# A nanobody against a putative HTH-type transcriptional regulator

Our target is a putative HTH-type transcriptional regulator, or possibly one domain of it: MTVSEVSTQPAITDGSNDGEGMCPHRLVLEHVTSRWGVLVLISLLERPYRFGELRRAIGRVSEKMLTQTLQTLERDGLVHRDAKPVIPPRVDYSLTDLGREAAEQVRALASWTQERMDQVQAARRTYDEAREAYDRARA

Our binder is a nanobody, and it starts as: EVQLVESGGGLVQPGGSLTLSCAASGFSISSYSLAWYRQAPGKKRELVAFINIEGGYLYMDSVKGRFTISRDNAKNSVYLQMNSLRAEDTAVYYCAAGTFIFSWYSWGQGTLVTVSS

Predicted starting complex, target first:
């Protein structure tokens, strides 16, 4: 998306520029709310971590998926990758100031789910019971 | 209601051992990630050891090989075995529990460990 002083914009058709298009705001929102993005951001609020530490703490994430997640967040300016010039090689990951802001928002959303799960489960039970009754009546 | 109660702190000589215990009530620890933190006077609280619900774990570098976190779901308790204690391990130790990684719902009130001759 171009933000310079262009007086008109062409129609956006797909990718980052389609007519109802994916804008940079939605892309970044998708990155920080992704399955692994949430866990990386919340983890790095705790402290900087090496790759292996982060993978072990998160659990069940593949090396490839964690690498992709970290690269995406680094490209967004949310994660800092510090490759130490030592032997054996050491790479530390940390939040930037901007990344800390995003991670705090993500952590707040995660906390909301923990705090409200009773209400969510009650609603799900109500829905499921109503759906079961409807299905029986049609059988 | 959710509650964590630490025990096992005390005075110990360098090179000694202690086992910290944290008993949970009001919830089952089997659905939680668990951690031990510590805070020395004038220092920031820091993560010592972490164990998630699926057995993943972390230790801070200075305690690796000396400390072991474990849990016993049947006793609803988490433990920190501390061996080869050093003066720099002196701190108040806190137990924490949460359902997201490093997002803690509940904390104990702490137990003091003093390592001194």
């Amino acid at each position: 998306m171009t933000v310079s002083e262009v007086s008109t914009q062409p129609a956006i058709t797909d990718g980052s520029n389609d007519g109802e298009g994916m804008c940079p705001h939605r892309l970044v929102l998708e990155h920080v709310t992704s399955r692994w993005g949430v866990l990386v951001l919340i983890s790095l609020l705790e402290r900087p971590y090496r790759f292996g530490e982060l993978r072990r703490a998160i659990g069940r994430v593949s090396e490839k998926m964690l690498t992709q997640t970290l690269q995406t967040l680094e490209r967004d300016g949310l994660v800092h990758r510090d490759a130490k010039p030592v032997i054996p090689p050491r790479v530390d990951y940390s939040l930037t100031d901007l990344g800390r802001e995003a991670a705090e928002q993500v952590r707040a959303l995660a906390s909301w789910t923990q705090e409200r799960m009773d209400q969510v489960q009650a609603a799900r039970r109500t829905y499921d019971e109503a759906r079961e009754a409807y299905d029986r009546a049609r059988a | 209601e959710v509650q964590l109660v630490e025990s096992g702190g005390g005075l110990v000589q360098p090179g000694g051992s202690l086992t910290l215990s944290c008993a949970a009530s009001g919830f089952s620890i089997s659905s939680y990630s668990l951690a031990w933190y510590r805070q020395a006077p004038g220092k920031k609280r820091e993560l010592v050891a972490f164990i998630n619900i699926e057995g993943g774990y972390l230790y801070m570098d200075s305690v690796k090989g000396r400390f072991t976190i474990s849990r016993d779901n049947a006793k609803n308790s988490v433990y920190l075995q501390m061996n080869s204690l050093r003066a720099e391990d002196t701190a108040v130790y806190y137990c924490a529990a949460g359902t997201f990684i490093f997002s803690w719902y509940s904390w104990g009130q702490g137990t003091l460990v003093t390592v001194s001759s």

Numbering runs sequentially along each chain, not by an antibody scheme. Every structure and outcome here is a computed prediction, so real binding may differ.

Let's look at the site, which is largely helical. The binder's CDR3 lies against target residues including L39, I58, A110 and Q114, while CDR2 meets Y49, E53, A57 and R60. From the framework, Y37 hydrogen-bonds to target E46, and D61 forms a salt bridge with target R50. Each variant is built on the running best and compared with it.

## CDR3 and the target's helices

We begin in CDR3, where the S103V change seems to help predicted binding. The serine only grazes target R107, S111 and Q114. Valine settles against I42, R107 and S111, and its backbone hydrogen-bonds to Q114. A small nonpolar branch plausibly fills this space better than a hydroxyl does. This variant becomes the running best.

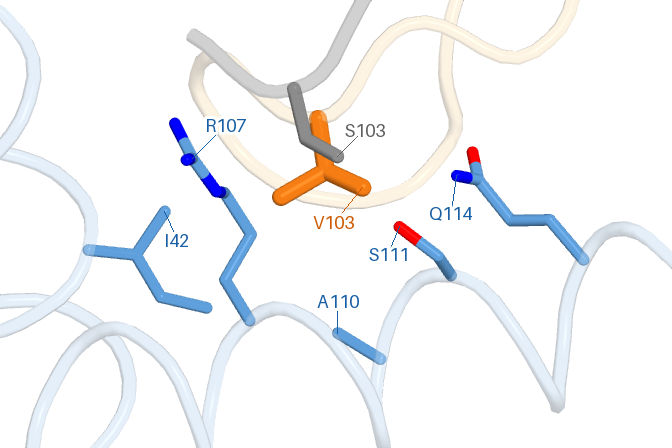
S103V, with the old side chain in gray, the new one in orange, and target I42, R107, A110, S111 and Q114 in blue. The close-ups each come from a single predicted structure, whose polar contacts are dashed; the discussion ignores those that don't recur across predictions.

The next change is V103D/W104T. The predicted hold on the target: far looser. The binder can no longer be placed reliably, so we have no new contacts to read. Its W104 had no stable contact to lose, and burying aspartate's charge beside target I42 could be costly, but we cannot separate the two edits. Both are dropped.

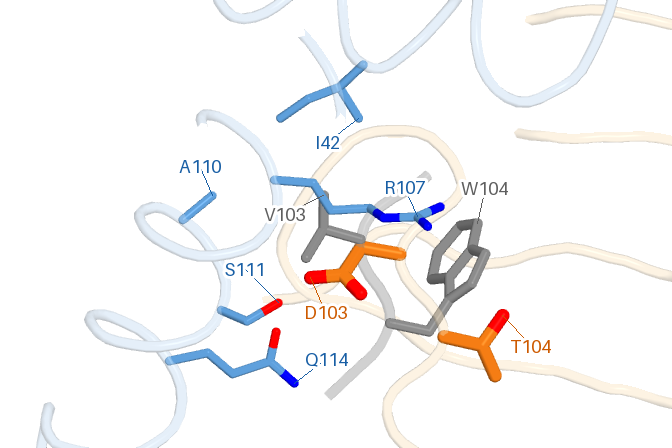
V103D/W104T, shown with target I42, R107, S111 and Q114.

Y105S likely leaves complex formation unaffected in the model. Serine rests against target Q114 just as tyrosine does, which suggests that the ring adds little at this end of CDR3. The running best stays as it is.

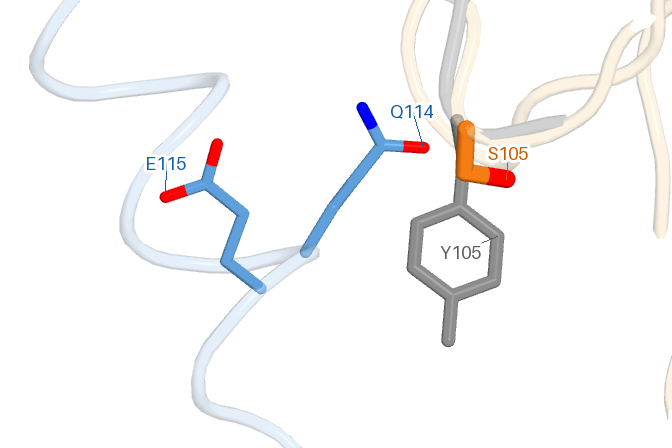
Y105S, shown with target Q114 and E115.

The I101Y change seems to do nothing for predicted binding. Tyrosine keeps isoleucine's contacts with target L39, A57 and I58, and adds a hydrogen bond to the I58 backbone. Nearby, some packing is gained and some lost. This nonpolar patch apparently has room for a ring, but the extra bond brings no net advantage, and I101 stays.

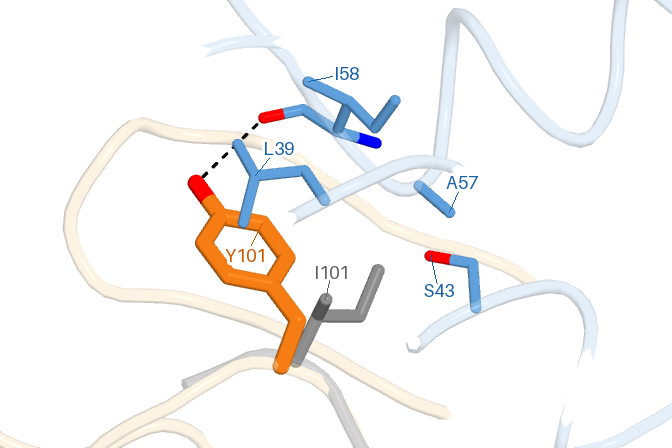
I101Y among target L39, S43, A57 and I58.

Now take F102S. The expected hold: neither tighter nor looser. Phenylalanine lies across target S43, E46 and Y49, whereas serine hydrogen-bonds to the backbone of target I42. Meanwhile, binder I101 trades target L39 and I58 for S43, and framework K64 gains a salt bridge to target E53. These shifts may offset each other. We keep F102.

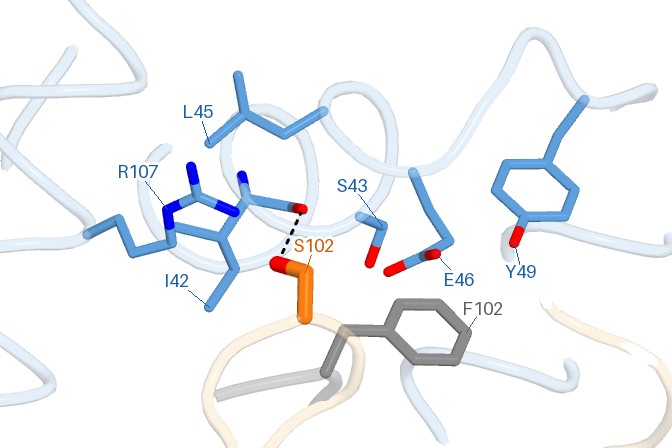
F102S, shown with target I42, S43, E46 and Y49.

T99L/W104Y likely disfavors complex formation, according to the prediction. Binder T99 hydrogen-bonds to target Q114 through both backbone and side chain. Leucine keeps the backbone bond and leans on Q114, but has no hydroxyl to offer, while the new Y104 only skims that glutamine. The lost bond is a plausible cost, though neither edit is tested alone. Neither is kept.

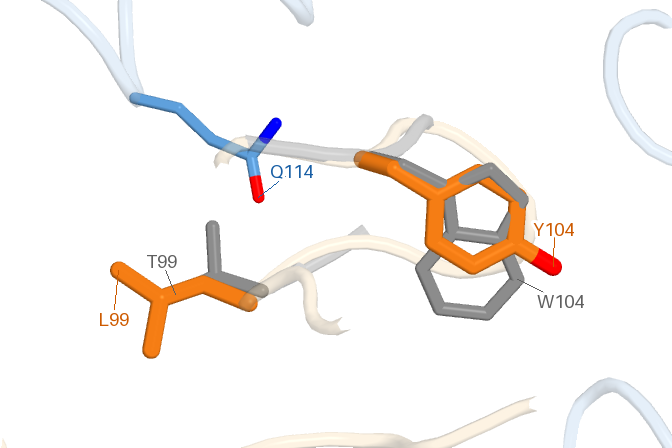
T99L/W104Y beside target Q114.

The I101L change seems to make no difference to computed binding. Leucine still meets target L39 and I58, although the contact with A57 drops out. With the same size and similar hydrophobicity, it appears to be a fair substitute. The running best retains isoleucine.

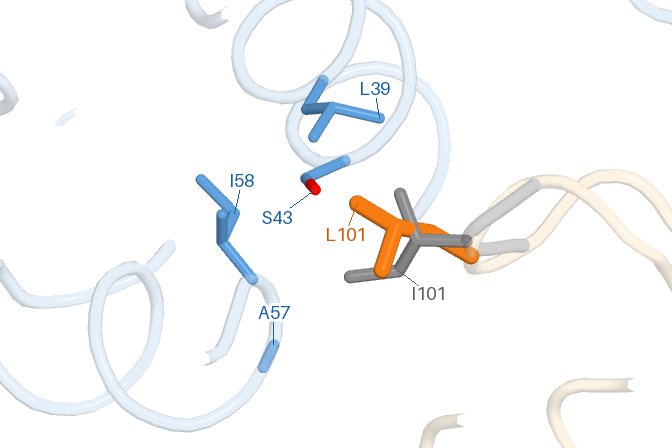
I101L among target L39, S43, A57 and I58.

## CDR2 and the target from R47 to R60

We move to CDR2 with L58V. The predicted hold: tighter. Valine touches the same target residues as leucine, namely Y49, E53 and A57. Around it, however, the backbone of binder Y59 gains a hydrogen bond to target R47, and binder K64 is no longer near the like charge of target R56. Perhaps the shorter side chain lets this stretch seat more comfortably. L58V joins S103V in the running best.

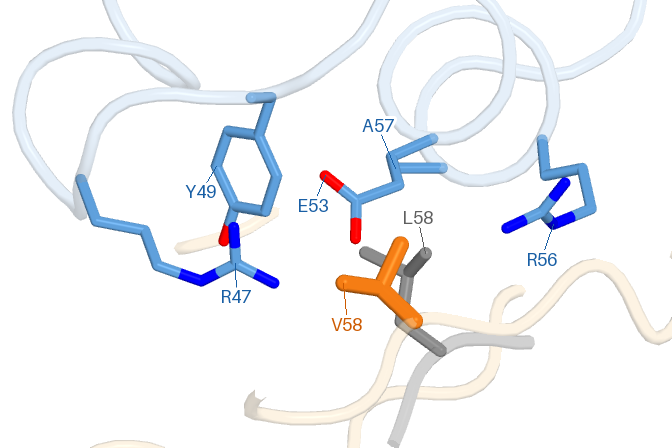
L58V, shown with target R47, Y49, E53 and A57.

E54D likely has no real effect on modelled complex formation. Glutamate lies against target R60 and forms a salt bridge with it, while the shorter aspartate scarcely reaches G59 and R60. That bridge may be worth little, as is common when water competes for the charges. E54 remains.

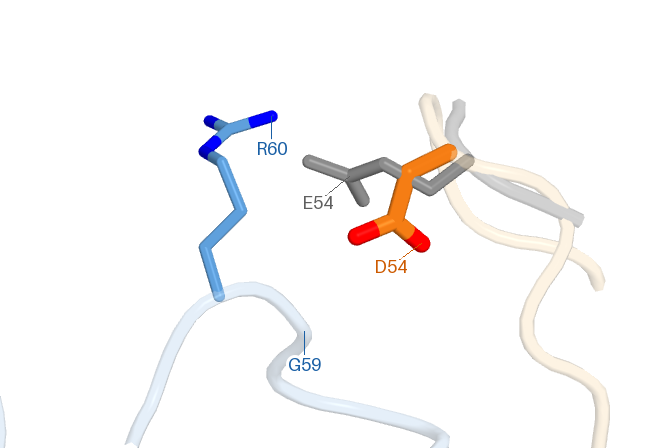
E54D near target G59 and R60.

The V58F change seems to hurt predicted binding. The ring contacts target R47 and Y49 but gives up valine's E53 and A57. Binder Y59 loses its backbone bond to R47, and binder K64 is back near target R56. Valine, leucine and phenylalanine thus fall in order of size, suggesting that bulk here disturbs the neighbors. Valine stays.

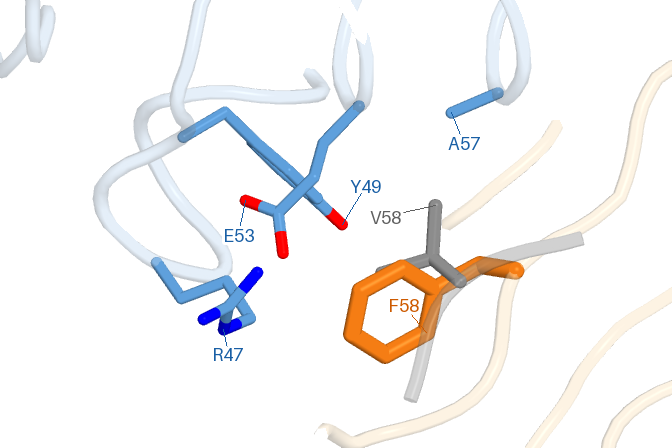
V58F, shown with target R47, Y49, E53 and A57.

## CDR1 and CDR3 around target L39, A57 and Q114

Next, S33Y/Y105S pairs a CDR1 edit with a CDR3 edit. The computed hold: tighter. Binder S33 has no lasting contact, and tyrosine there just brushes target A57, while position 105 eases away from target Q114. Packing against A57 also passes from binder F102 to I101.

Y105S alone was neutral on an earlier running best, which hints at a role for Y33, but S33Y is never tested alone and these light contacts do not really explain the gain. Both edits are carried forward.

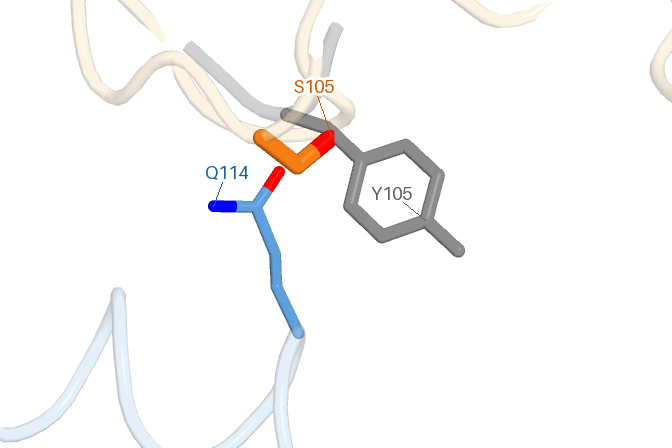
The Y105S edit of this pair, beside target Q114.

I101H is predicted to disfavor complex formation. Histidine retains the contacts with target L39, A57 and I58, and even adds a hydrogen bond to S43. Since leucine and tyrosine were tolerated earlier, size is an unlikely cause. More probably, the polar imidazole pays a price for leaving water that its new bond does not repay. We stay with isoleucine.

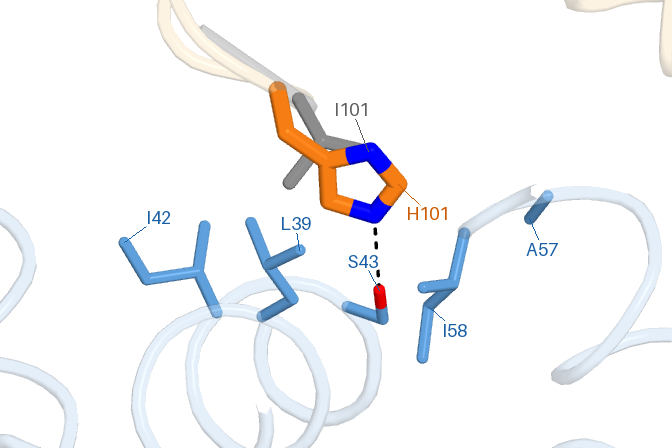
I101H among target L39, I42, S43, A57 and I58.

The F100Y/I101L change seems to hurt modelled binding. Both positions keep their target partners: V38, L39, I42 and A110 for position 100, and L39, A57 and I58 for 101. Farther away, binder K64 loses its salt bridge to target E53 and approaches R56. I101L was neutral before, so a hydroxyl on this nonpolar surface is a suspect, but the combination could also be responsible. The pair is set aside.

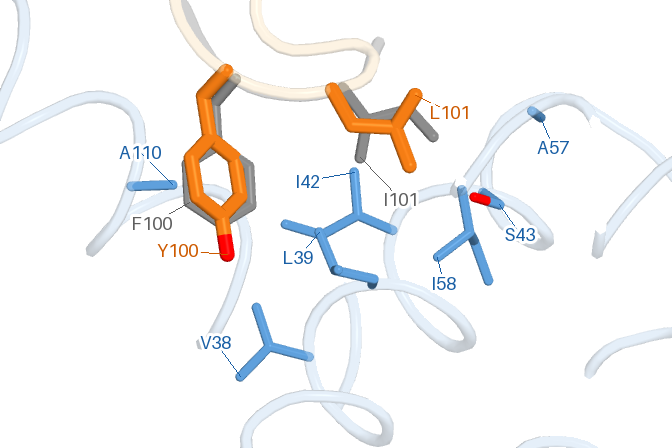
F100Y/I101L, shown with target V38, L39, I42, A57, I58 and A110.

## Backbone contacts along CDR2

Consider N52L. The expected hold: far looser. Asparagine hydrogen-bonds to the target backbone at R56 and A57, whereas leucine merely rests on A57. Binder Y57 also loses its backbone bond to R56, and binder V58 and L47 lose their packing against target Y49 and E46, respectively. The amide probably helps position this whole face, which a hydrocarbon of similar size cannot do. N52 stays.

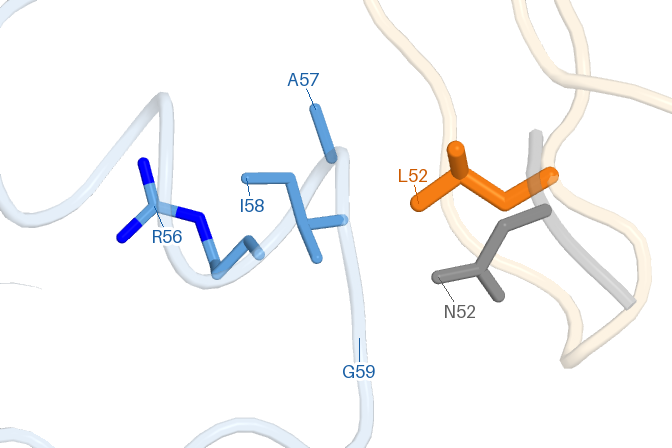
N52L beside target R56, A57, I58 and G59.

Y59F likely leaves predicted complex formation as it is. This position bonds to target R47 through its own backbone, and phenylalanine does so just as tyrosine does. The hydroxyl appears dispensable, and the running best is unchanged.

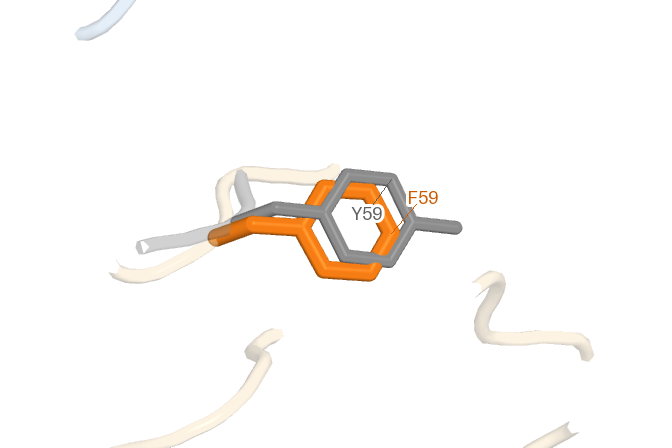
Y59F, with no target residue near enough to be drawn.

## CDR3 at target V38 and A110

The F100W change seems to do nothing for expected binding. Tryptophan keeps target V38, L39 and A110, reaches Q114 and hydrogen-bonds to T113. It lets go of target I42, which binder I101 picks up. The larger ring apparently redistributes contacts without a net gain, so F100 remains.

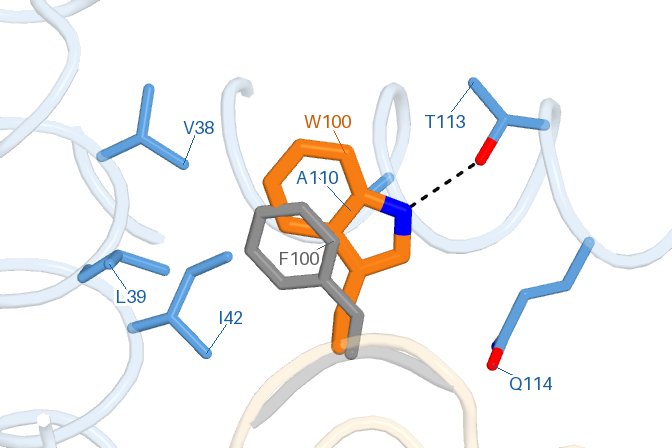
F100W among target V38, L39, I42, A110, T113 and Q114.

## The interface as a whole

The best design overall carries S33Y/L58V/S103V/Y105S. It is predicted to bind far better than the start, and its interface is modelled with confidence.

Its sequence is: EVQLVESGGGLVQPGGSLTLSCAASGFSISSYYLAWYRQAPGKKRELVAFINIEGGYVYMDSVKGRFTISRDNAKNSVYLQMNSLRAEDTAVYYCAAGTFIFVWSSWGQGTLVTVSS

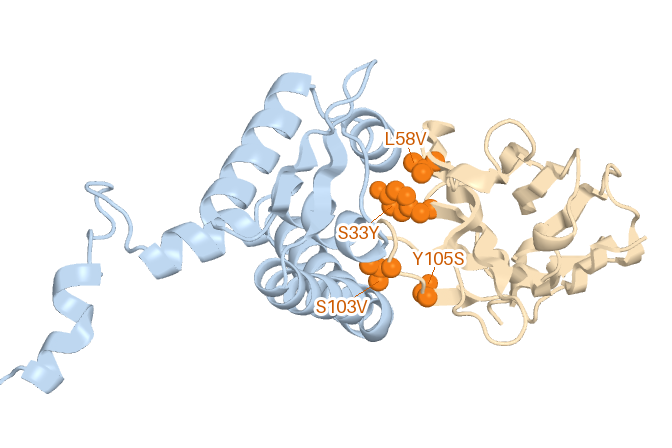
The whole final complex, with the target in pale blue, the binder in pale orange, and side chains that differ from the start as orange spheres.

So what does this target want from a binder? In CDR2, the predictions favor asparagine at 52, bonding to the target backbone at R56 and A57, and a compact valine at 58. In CDR3, they favor hydrophobic side chains against the helices: phenylalanine or tryptophan at 100, isoleucine, leucine or tyrosine at 101, and valine at 103. They also favor Y33 together with S105, and keeping T99 bonded to target Q114 looks prudent. Binder positions 54, 59, 102 and 105 each tolerate the one replacement tried.

The predictions argue against leucine at 52, a bulky ring at 58 and histidine at 101. They also disfavor T99L/W104Y, F100Y/I101L and especially V103D/W104T, each judged as a pair. Overall, they favor keeping the hydrogen bonds to the target's backbone and covering its nonpolar surface with side chains that fit, while an added hydrogen bond alone promises no gain.